The target, a Rap1a immunity protein domain-containing protein from Enterobacterales, was represented by this sequence: MTGDKFLQAWTSKSNEQERLKADMYLLGVLDATEGKSWCHYQTLKTITLQEIIYSYFKKLPQVRLNERAASLIEEAITQHHPCK

The starting design was a helical minibinder of 93 residues: SHEETFLEKIEEYMGILARFKEILRNVPPEEVHEVARRIGAIARVLFFKGRSALMDAIPESDEPEALKRIFDEFADTISEVEDMAEELEEAVQ

Predicted structure:
Amino acid sequence: MTGDKFLQAWTSKSNEQERLKADMYLLGVLDATEGKSWCHYQTLKTITLQEIIYSYFKKLPQVRLNERAASLIEEAITQHHPCK
Amino acid sequence: SHEETFLEKIEEYMGILARFKEILRNVPPEEVHEVARRIGAIARVLFFKGRSALMDAIPESDEPEALKRIFDEFADTISEVEDMAEELEEAVQ
Repeated sequence: MTGDKFLQAWTSKSNEQERLKADMYLLGVLDATEGKSWCHYQTLKTITLQEIIYSYFKKLPQVRLNERAASLIEEAITQHHPCK
Repeated sequence: SHEETFLEKIEEYMGILARFKEILRNVPPEEVHEVARRIGAIARVLFFKGRSALMDAIPESDEPEALKRIFDEFADTISEVEDMAEELEEAVQ
């Protein structure tokens, strides 16, 4: 899914199922990338995660929102919680 | 109503989090890594489920600030569980 599709679903005010799908997508990306590009599970608090992702997507140029959401999410987390 | 759903879900989730705290206080050292990671993962899912329920409830509520305060208490409890899990894993490294 693209970054704009993820953000639209994740922040949807009218579609709970789409919000939950986006939440699980986000958690799946974290699970796949932890210990590789970003570290570590135990230092990343969920309230901080929400802020990191929203702040990153809000600042992106519109053209970048056509990229894969998983890549953008990984980029956002890595910026704040790089391994070493 | 979405407001009733939110209140019921938060009450349920707060009960689960209380049980998680009790588990974390009694976990044997050799099980800490597995248990802490499992509880942390579930707490994270509960956070987003609670947030989603709040987003549905806010537009129809006469007192949205009261619902936000309830969610803030829930989010604080999630953070407490996450802090306990992190501390336990650090202690057994």

The site on the target combined nonpolar side chains, including Trp10, Leu27, Ile47 and Leu49, with the charged helical residues Glu16, Arg19 and Asp23 and a loop running from Tyr41 to Lys45. The binder laid its second helix across this surface, while its third helix met the loop and the adjoining Thr46. All structures and outcomes described here came from model predictions, and none was measured in an experiment. Each mutant of the binder was made from, and compared with, the best design up to that point, termed the incumbent.

The first mutation, Asp56Thr, replaced a second-helix aspartate that formed a salt bridge with target Arg19 but also lay near the negative charge of target Glu16. Computed binding went up, and the mutant became the incumbent. Thr56 held Arg19 through a hydrogen bond, while binder Ser52 gained contact with target Leu20 and binder Arg51 stopped packing against target Trp10. A neutral hydroxyl probably suited this spot because it could engage the arginine without repelling the glutamate.

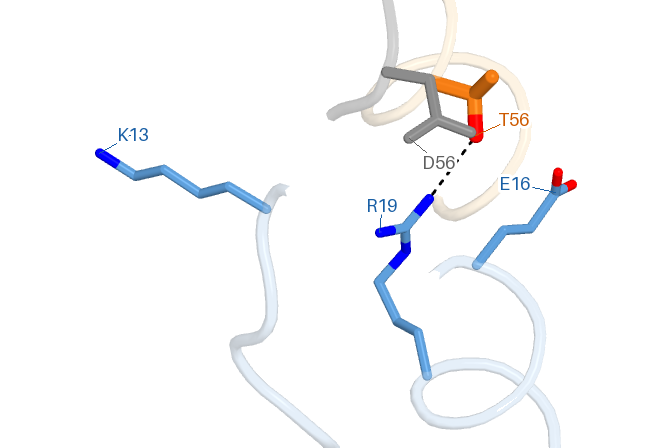
Asp56Thr is shown with the old side chain in gray, the new one in orange, and target Lys13, Glu16 and Arg19 in blue. Only one of the repeated predictions is pictured each time, with dashes for its possible hydrogen bonds; some don't hold up in repeat predictions, and the text doesn't count them.

In the third helix, Ser79Thr added a methyl group to a residue that only grazed target Ile47. This raised computed binding, and the mutation was carried forward. Thr79 remained at the fringe of Ile47, but binder Phe48 now reached target Leu26 and binder Arg51 again rested against target Trp10. The direct contact did not explain the gain, which may have come from a subtle change in how the helices sat.

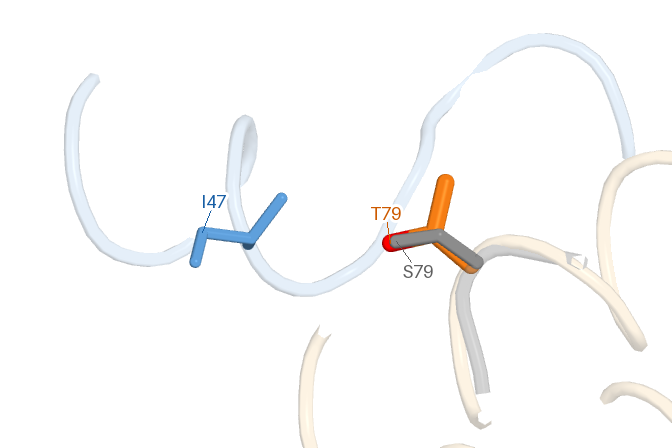
Ser79Thr is shown beside target Ile47.

Glu89Ile put a branched hydrocarbon in place of a third-helix glutamate that was hydrogen-bonded to target Gln42. Computed binding was essentially unchanged, so the incumbent stayed. The isoleucine lay against Gln42 instead, suggesting that polar and nonpolar contacts were of similar value here.

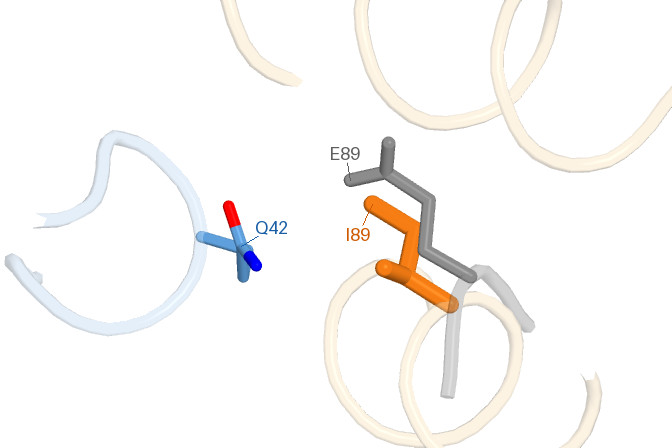
Glu89Ile is shown with target Gln42.

Lys49Thr and Phe74Leu were introduced together. Lys49, in the second helix, made marginal contact with target Leu20, and Phe74, in the third, had no consistent partner on the target. With the pair, computed binding rose, and both mutations passed into the incumbent. Neither new residue added a contact. Indeed, binder Arg44 lost its hydrogen bonds to target Thr46 and the backbone of target Leu44, and binder Glu86 ceased to pack against target Gln42. The contacts therefore offered no explanation, and neither mutation could be credited alone.

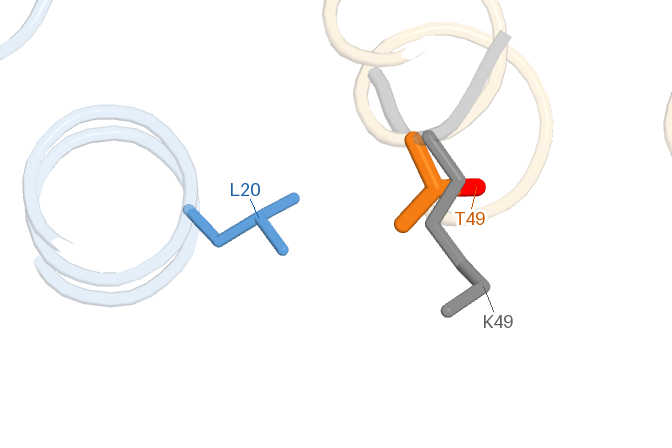
Lys49Thr is shown next to target Leu20.

Another mutant combined Phe48Leu and Arg51His in the second helix. Phe48 nestled among target Trp10, Asp23, Leu26, Leu27, Thr46, Leu49 and Gln50, while Arg51 lay against Trp10, hydrogen-bonded to its backbone and formed a salt bridge with Asp23. Computed binding fell steeply, and the pair was discarded. Leu48 reached only Asp23, Leu27 and Gln50, and His51 turned to Gln50 for packing and a hydrogen bond. Binder contacts with target Thr11, Leu20 and Thr43 also lapsed. The shorter side chains apparently could not reach Trp10, although their separate costs could not be read from this mutant.

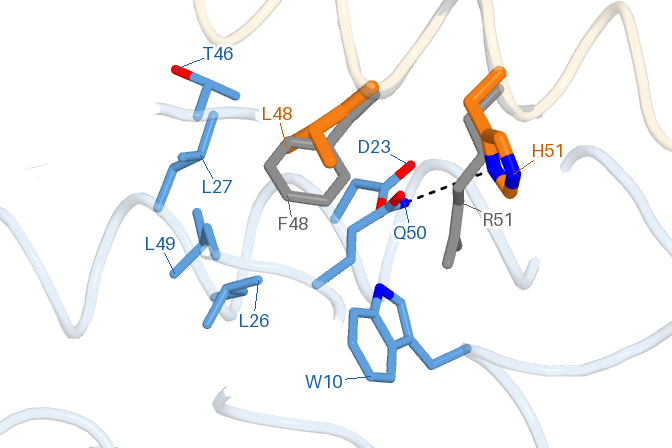
Phe48Leu and Arg51His are shown among target Trp10, Asp23, Leu26, Leu27, Thr46, Leu49 and Gln50.

Glu82Thr altered a third-helix residue that packed against target Lys45, bonded to it through the backbone, and made hydrogen bonds to both the backbone and side chain of target Thr46. The result was a large drop in computed binding, and Glu82 was retained. The mutant could not be placed reliably on the target. Threonine presumably lacked the reach and the carboxylate needed to reproduce this network.

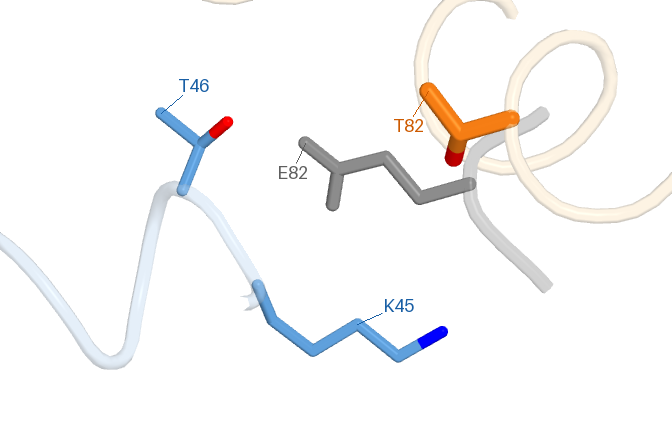
Glu82Thr is shown with target Lys45 and Thr46.

Glu86Arg and Glu89Lys reversed two charges further along the third helix. Glu86 had touched target Thr43 and formed a salt bridge with target Lys45, and Glu89 now rested on target Gln42. Computed binding went down sharply, leaving the incumbent in place. Both new side chains merely brushed Gln42, and binder Glu82 lost its backbone hydrogen bond with Lys45. Positive charge was probably unwelcome near that lysine, though the two reversals were not tested separately.

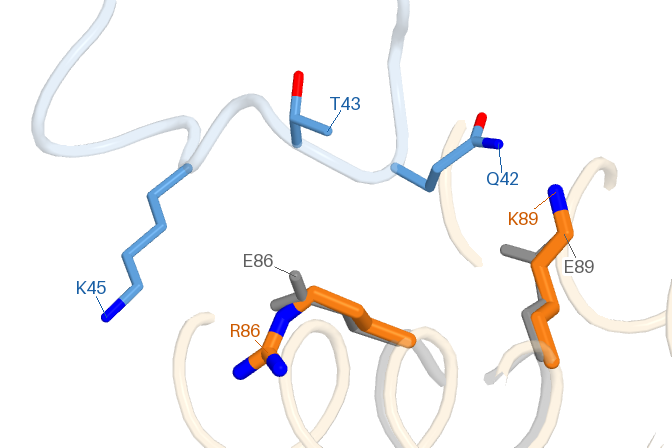
Glu86Arg and Glu89Lys are shown with target Gln42, Thr43 and Lys45.

Phe48Leu was then made alone, exchanging the ring that lay between target Trp10, Leu27, Leu49 and their neighbours for a smaller aliphatic group. Computed binding dropped far below that of the incumbent, which was kept. Leu48 touched only target Asp23 and Leu27, and the packing of binder Ser52 on target Leu20 and of binder Glu86 on target Thr43 disappeared. This mutation was thus sufficient for a large loss even with Arg51 intact, implying that the pocket called for the bulk or shape of the ring as well as its hydrophobicity.

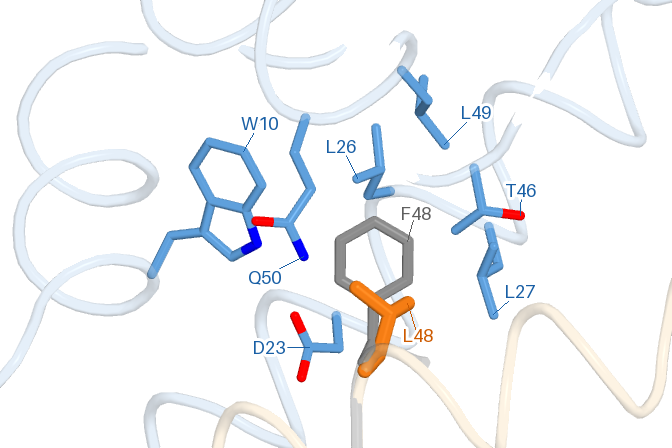
Phe48Leu is shown among target Trp10, Asp23, Leu26, Leu27, Thr46, Leu49 and Gln50.

Glu86Gln, which neutralised the residue facing target Thr43 and Lys45, was paired with Leu88Ala at a third-helix position lacking any stable target contact. Computed binding held roughly level, and neither mutation was adopted. Gln86 stayed against Thr43 and replaced the salt bridge to Lys45 with a hydrogen bond, while Ala88 remained out of contact. Binder Glu82 lost its backbone hydrogen bond with Lys45, so that bond seemed dispensable, as did a full negative charge at position 86.

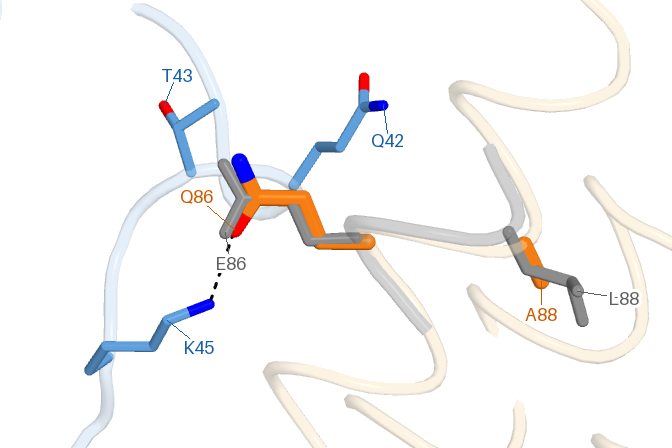
Glu86Gln and Leu88Ala are shown with target Gln42, Thr43 and Lys45.

Arg44Lys and Glu86Ala changed both contacting helices at once. Arg44 had lain across target Leu27, Tyr41 and Thr46, and Glu86 had engaged target Thr43 and Lys45. A steep decline in computed binding followed, and the mutant was set aside. Lys44 kept the arginine's partners and added packing and a backbone hydrogen bond with target Leu44, whereas Ala86 only skimmed target Gln42. The binder shifted, bringing its His33 against target His40 and its His33 and Ala36 to Gln42, while its Phe47 left target Ile47 and its Phe48 left target Trp10 and Leu26. The added contacts apparently could not repay the lost aromatic packing and salt bridge, but which mutation drove the shift was unresolved.

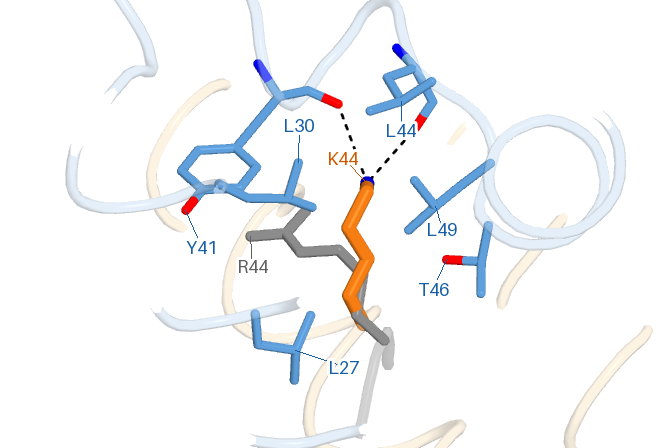
Arg44Lys is shown with target Leu27, Leu30, Tyr41, Leu44, Thr46 and Leu49.

Thr49Phe and Glu82His placed rings at a position on the edge of target Leu20 and at the one bonded to target Lys45 and Thr46. Computed binding was greatly reduced, and the incumbent stood. No dependable model of the complex emerged. Given the behaviour of Glu82Thr, loss of the glutamate was a plausible cause, although the bulk of Phe49 may have contributed.

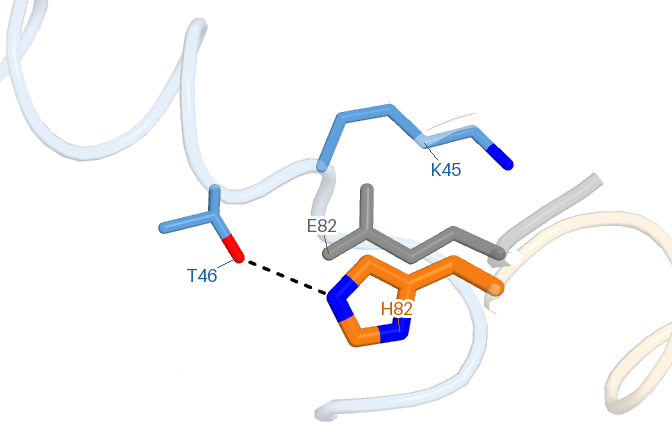
Glu82His is shown beside target Lys45 and Thr46.

Phe47Gln substituted an amide for the second-helix ring that covered target Thr46, Ile47 and Gln50. It lowered computed binding by a wide margin and was not kept. The binding arrangement became too uncertain for new contacts to be assigned. A flexible, polar side chain was probably a poor replacement for a broad nonpolar face over Ile47.

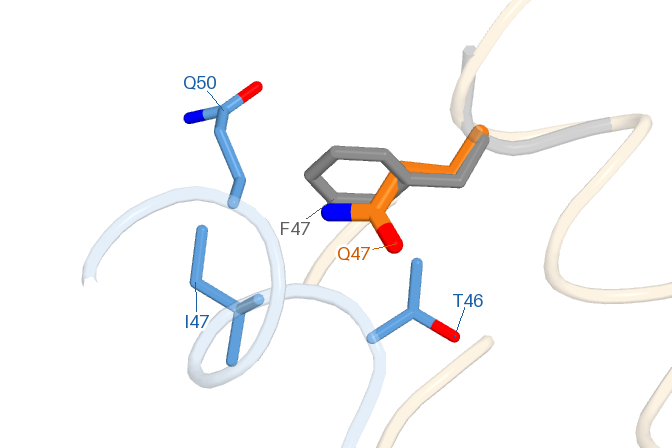
Phe47Gln is shown with target Thr46, Ile47 and Gln50, the mutant being superimposed on the incumbent's pose.

Val45Phe enlarged a second-helix residue that was just within reach of target Leu27. Little happened to computed binding, and valine was retained. The new ring settled against target Met24, which suggested that there was room here but little to gain by filling it.

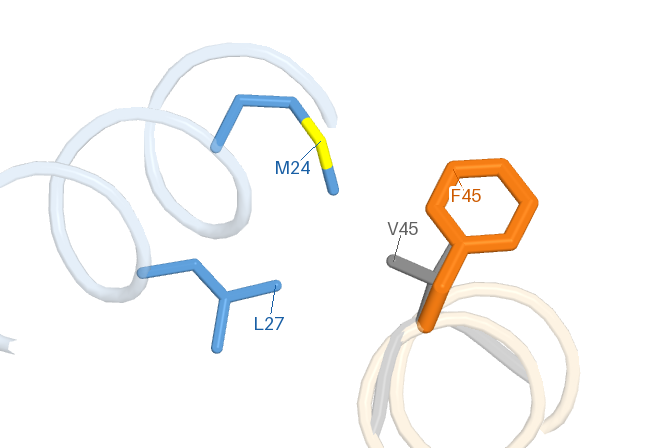
Val45Phe is shown with target Met24 and Leu27.

Thr56Asp and Thr79Ser restored two starting residues, replacing one threonine that was hydrogen-bonded to target Arg19 and another that grazed target Ile47. Computed binding went down markedly, so both threonines stayed. Asp56 recovered the salt bridge with Arg19 along with its closeness to target Glu16, and Ser79 remained at the margin of Ile47. Binder Arg51 gained a hydrogen bond to target Gln50, but packing on target Leu20 and Thr43 was lost, as was the backbone bond between binder Glu82 and target Lys45. The result agreed with the earlier single mutants and with the inference that repulsion from Glu16 outweighed the salt bridge.

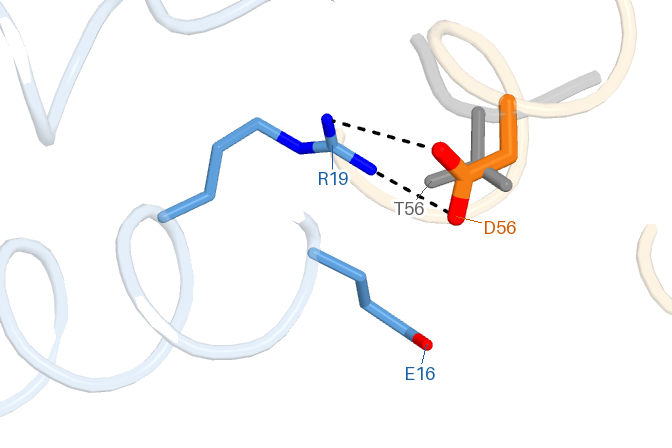
Thr56Asp is shown with target Glu16 and Arg19.

Phe48His put a smaller, polar ring in place of the one enclosed by target Trp10, Leu26, Leu27, Leu49 and the surrounding residues. The fall in computed binding was large, and the incumbent was unchanged. His48 hydrogen-bonded to target Asp23 and Gln50 but packed only against Asp23 and Leu27. Binder Arg51 also let go of target Trp10, and binder Met55 of target Thr11. A ring as such seemed insufficient, with the new hydrogen bonds unable to offset the lost nonpolar contact.

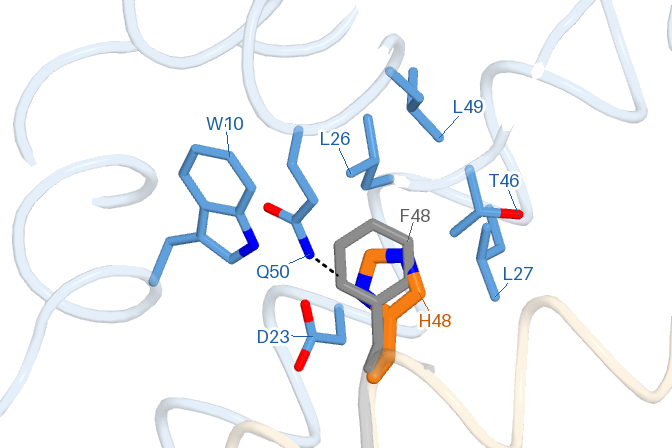
Phe48His is shown among target Trp10, Asp23, Leu26, Leu27, Thr46, Leu49 and Gln50.

Arg19Glu reversed the charge of the binder's own Arg19, a first-helix residue with no lasting target contact. Computed binding stayed about where it was, and the mutation was not carried forward. The glutamate likewise found no partner, consistent with a position too remote for its charge to matter.

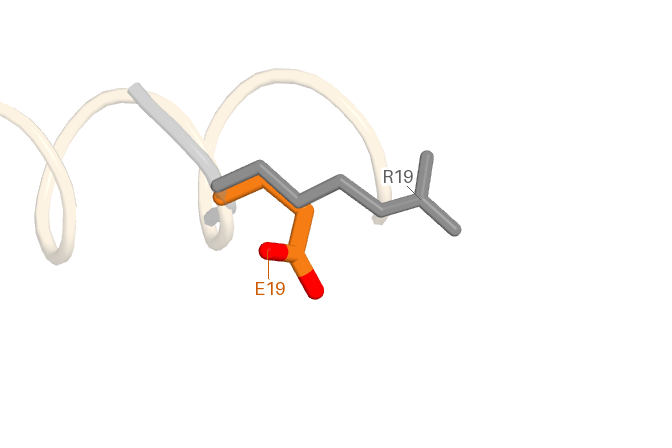
Arg19Glu is shown on the binder, with no target residue near enough to be drawn.

Arg51Leu was combined with Pro59Ala, both in the second helix. Arg51 had linked target Trp10 and Asp23, whereas Pro59 scarcely met target Lys13. Together they sent computed binding far down, and neither was kept. The prediction gave no trustworthy placement of the binder. Leucine could supply neither the salt bridge nor the hydrogen bond of arginine, which made it the likelier cause, but an effect of removing the proline could not be excluded.

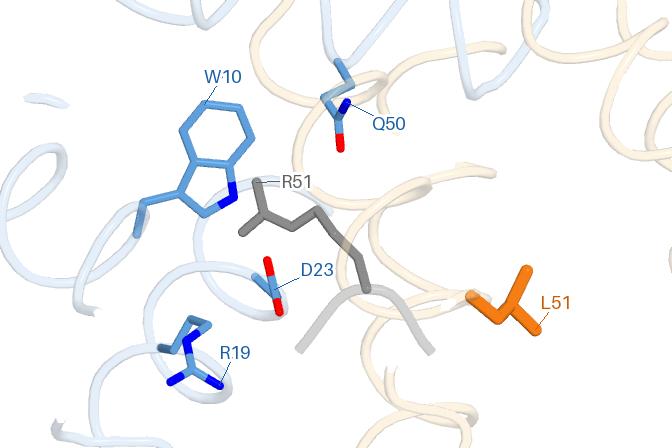
Arg51Leu is shown with target Trp10, Arg19, Asp23 and Gln50, the mutant being overlaid on the incumbent's pose.

Thr49Ile made the residue bordering target Leu20 larger and more hydrophobic. There was no appreciable change in computed binding, and threonine remained. Ile49 still only brushed Leu20, while binder Arg44 lost its packing against target Leu27. The hydroxyl of Thr49 therefore appeared to have no special role.

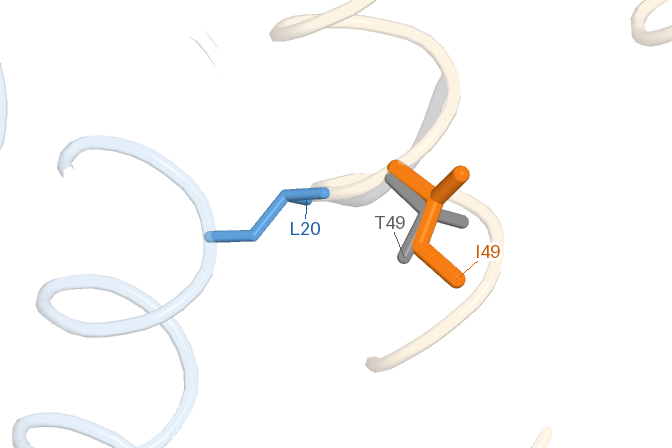
Thr49Ile is shown beside target Leu20.

The best design overall carried Lys49Thr, Asp56Thr, Phe74Leu and Ser79Thr. Its computed binding was far above that of the starting design, and its interface was predicted with confidence. Its sequence was: SHEETFLEKIEEYMGILARFKEILRNVPPEEVHEVARRIGAIARVLFFTGRSALMTAIPESDEPEALKRIFDELADTITEVEDMAEELEEAVQ

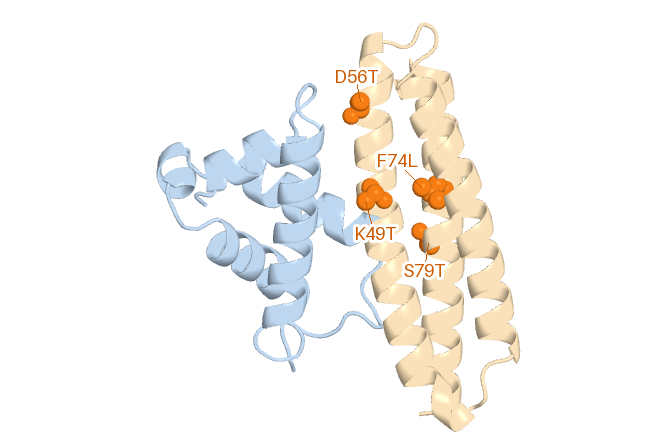
The whole final complex is shown with the target in pale blue, the binder in pale orange and the side chains that differ from the start as orange spheres.

Taken together, the predictions favoured a binder with two phenylalanines on its second helix, Phe47 covering target Thr46, Ile47 and Gln50, and Phe48 filling the pocket lined by target Trp10, Leu26, Leu27 and Leu49. Beside them they favoured an arginine at position 51 to link target Trp10 and Asp23, although that evidence came only from double mutants. Binder position 56 did better with a neutral hydrogen-bonding partner for target Arg19 than with an acid near target Glu16. On the third helix, the models preferred Glu82 against target Lys45 and Thr46, threonine over serine at position 79, and a glutamate or glutamine at position 86 to engage Lys45.

The changes to avoid, by the same predictions, were smaller or more polar replacements for either phenylalanine, loss of the Glu82 carboxylate, positive charge facing the target's Lys45 loop, and the combination of Arg44Lys with Glu86Ala. Binder positions 19, 45, 49, 88 and 89 each tolerated a substitution, but added hydrophobic bulk at 45, 49 or 89 brought no gain in computed binding.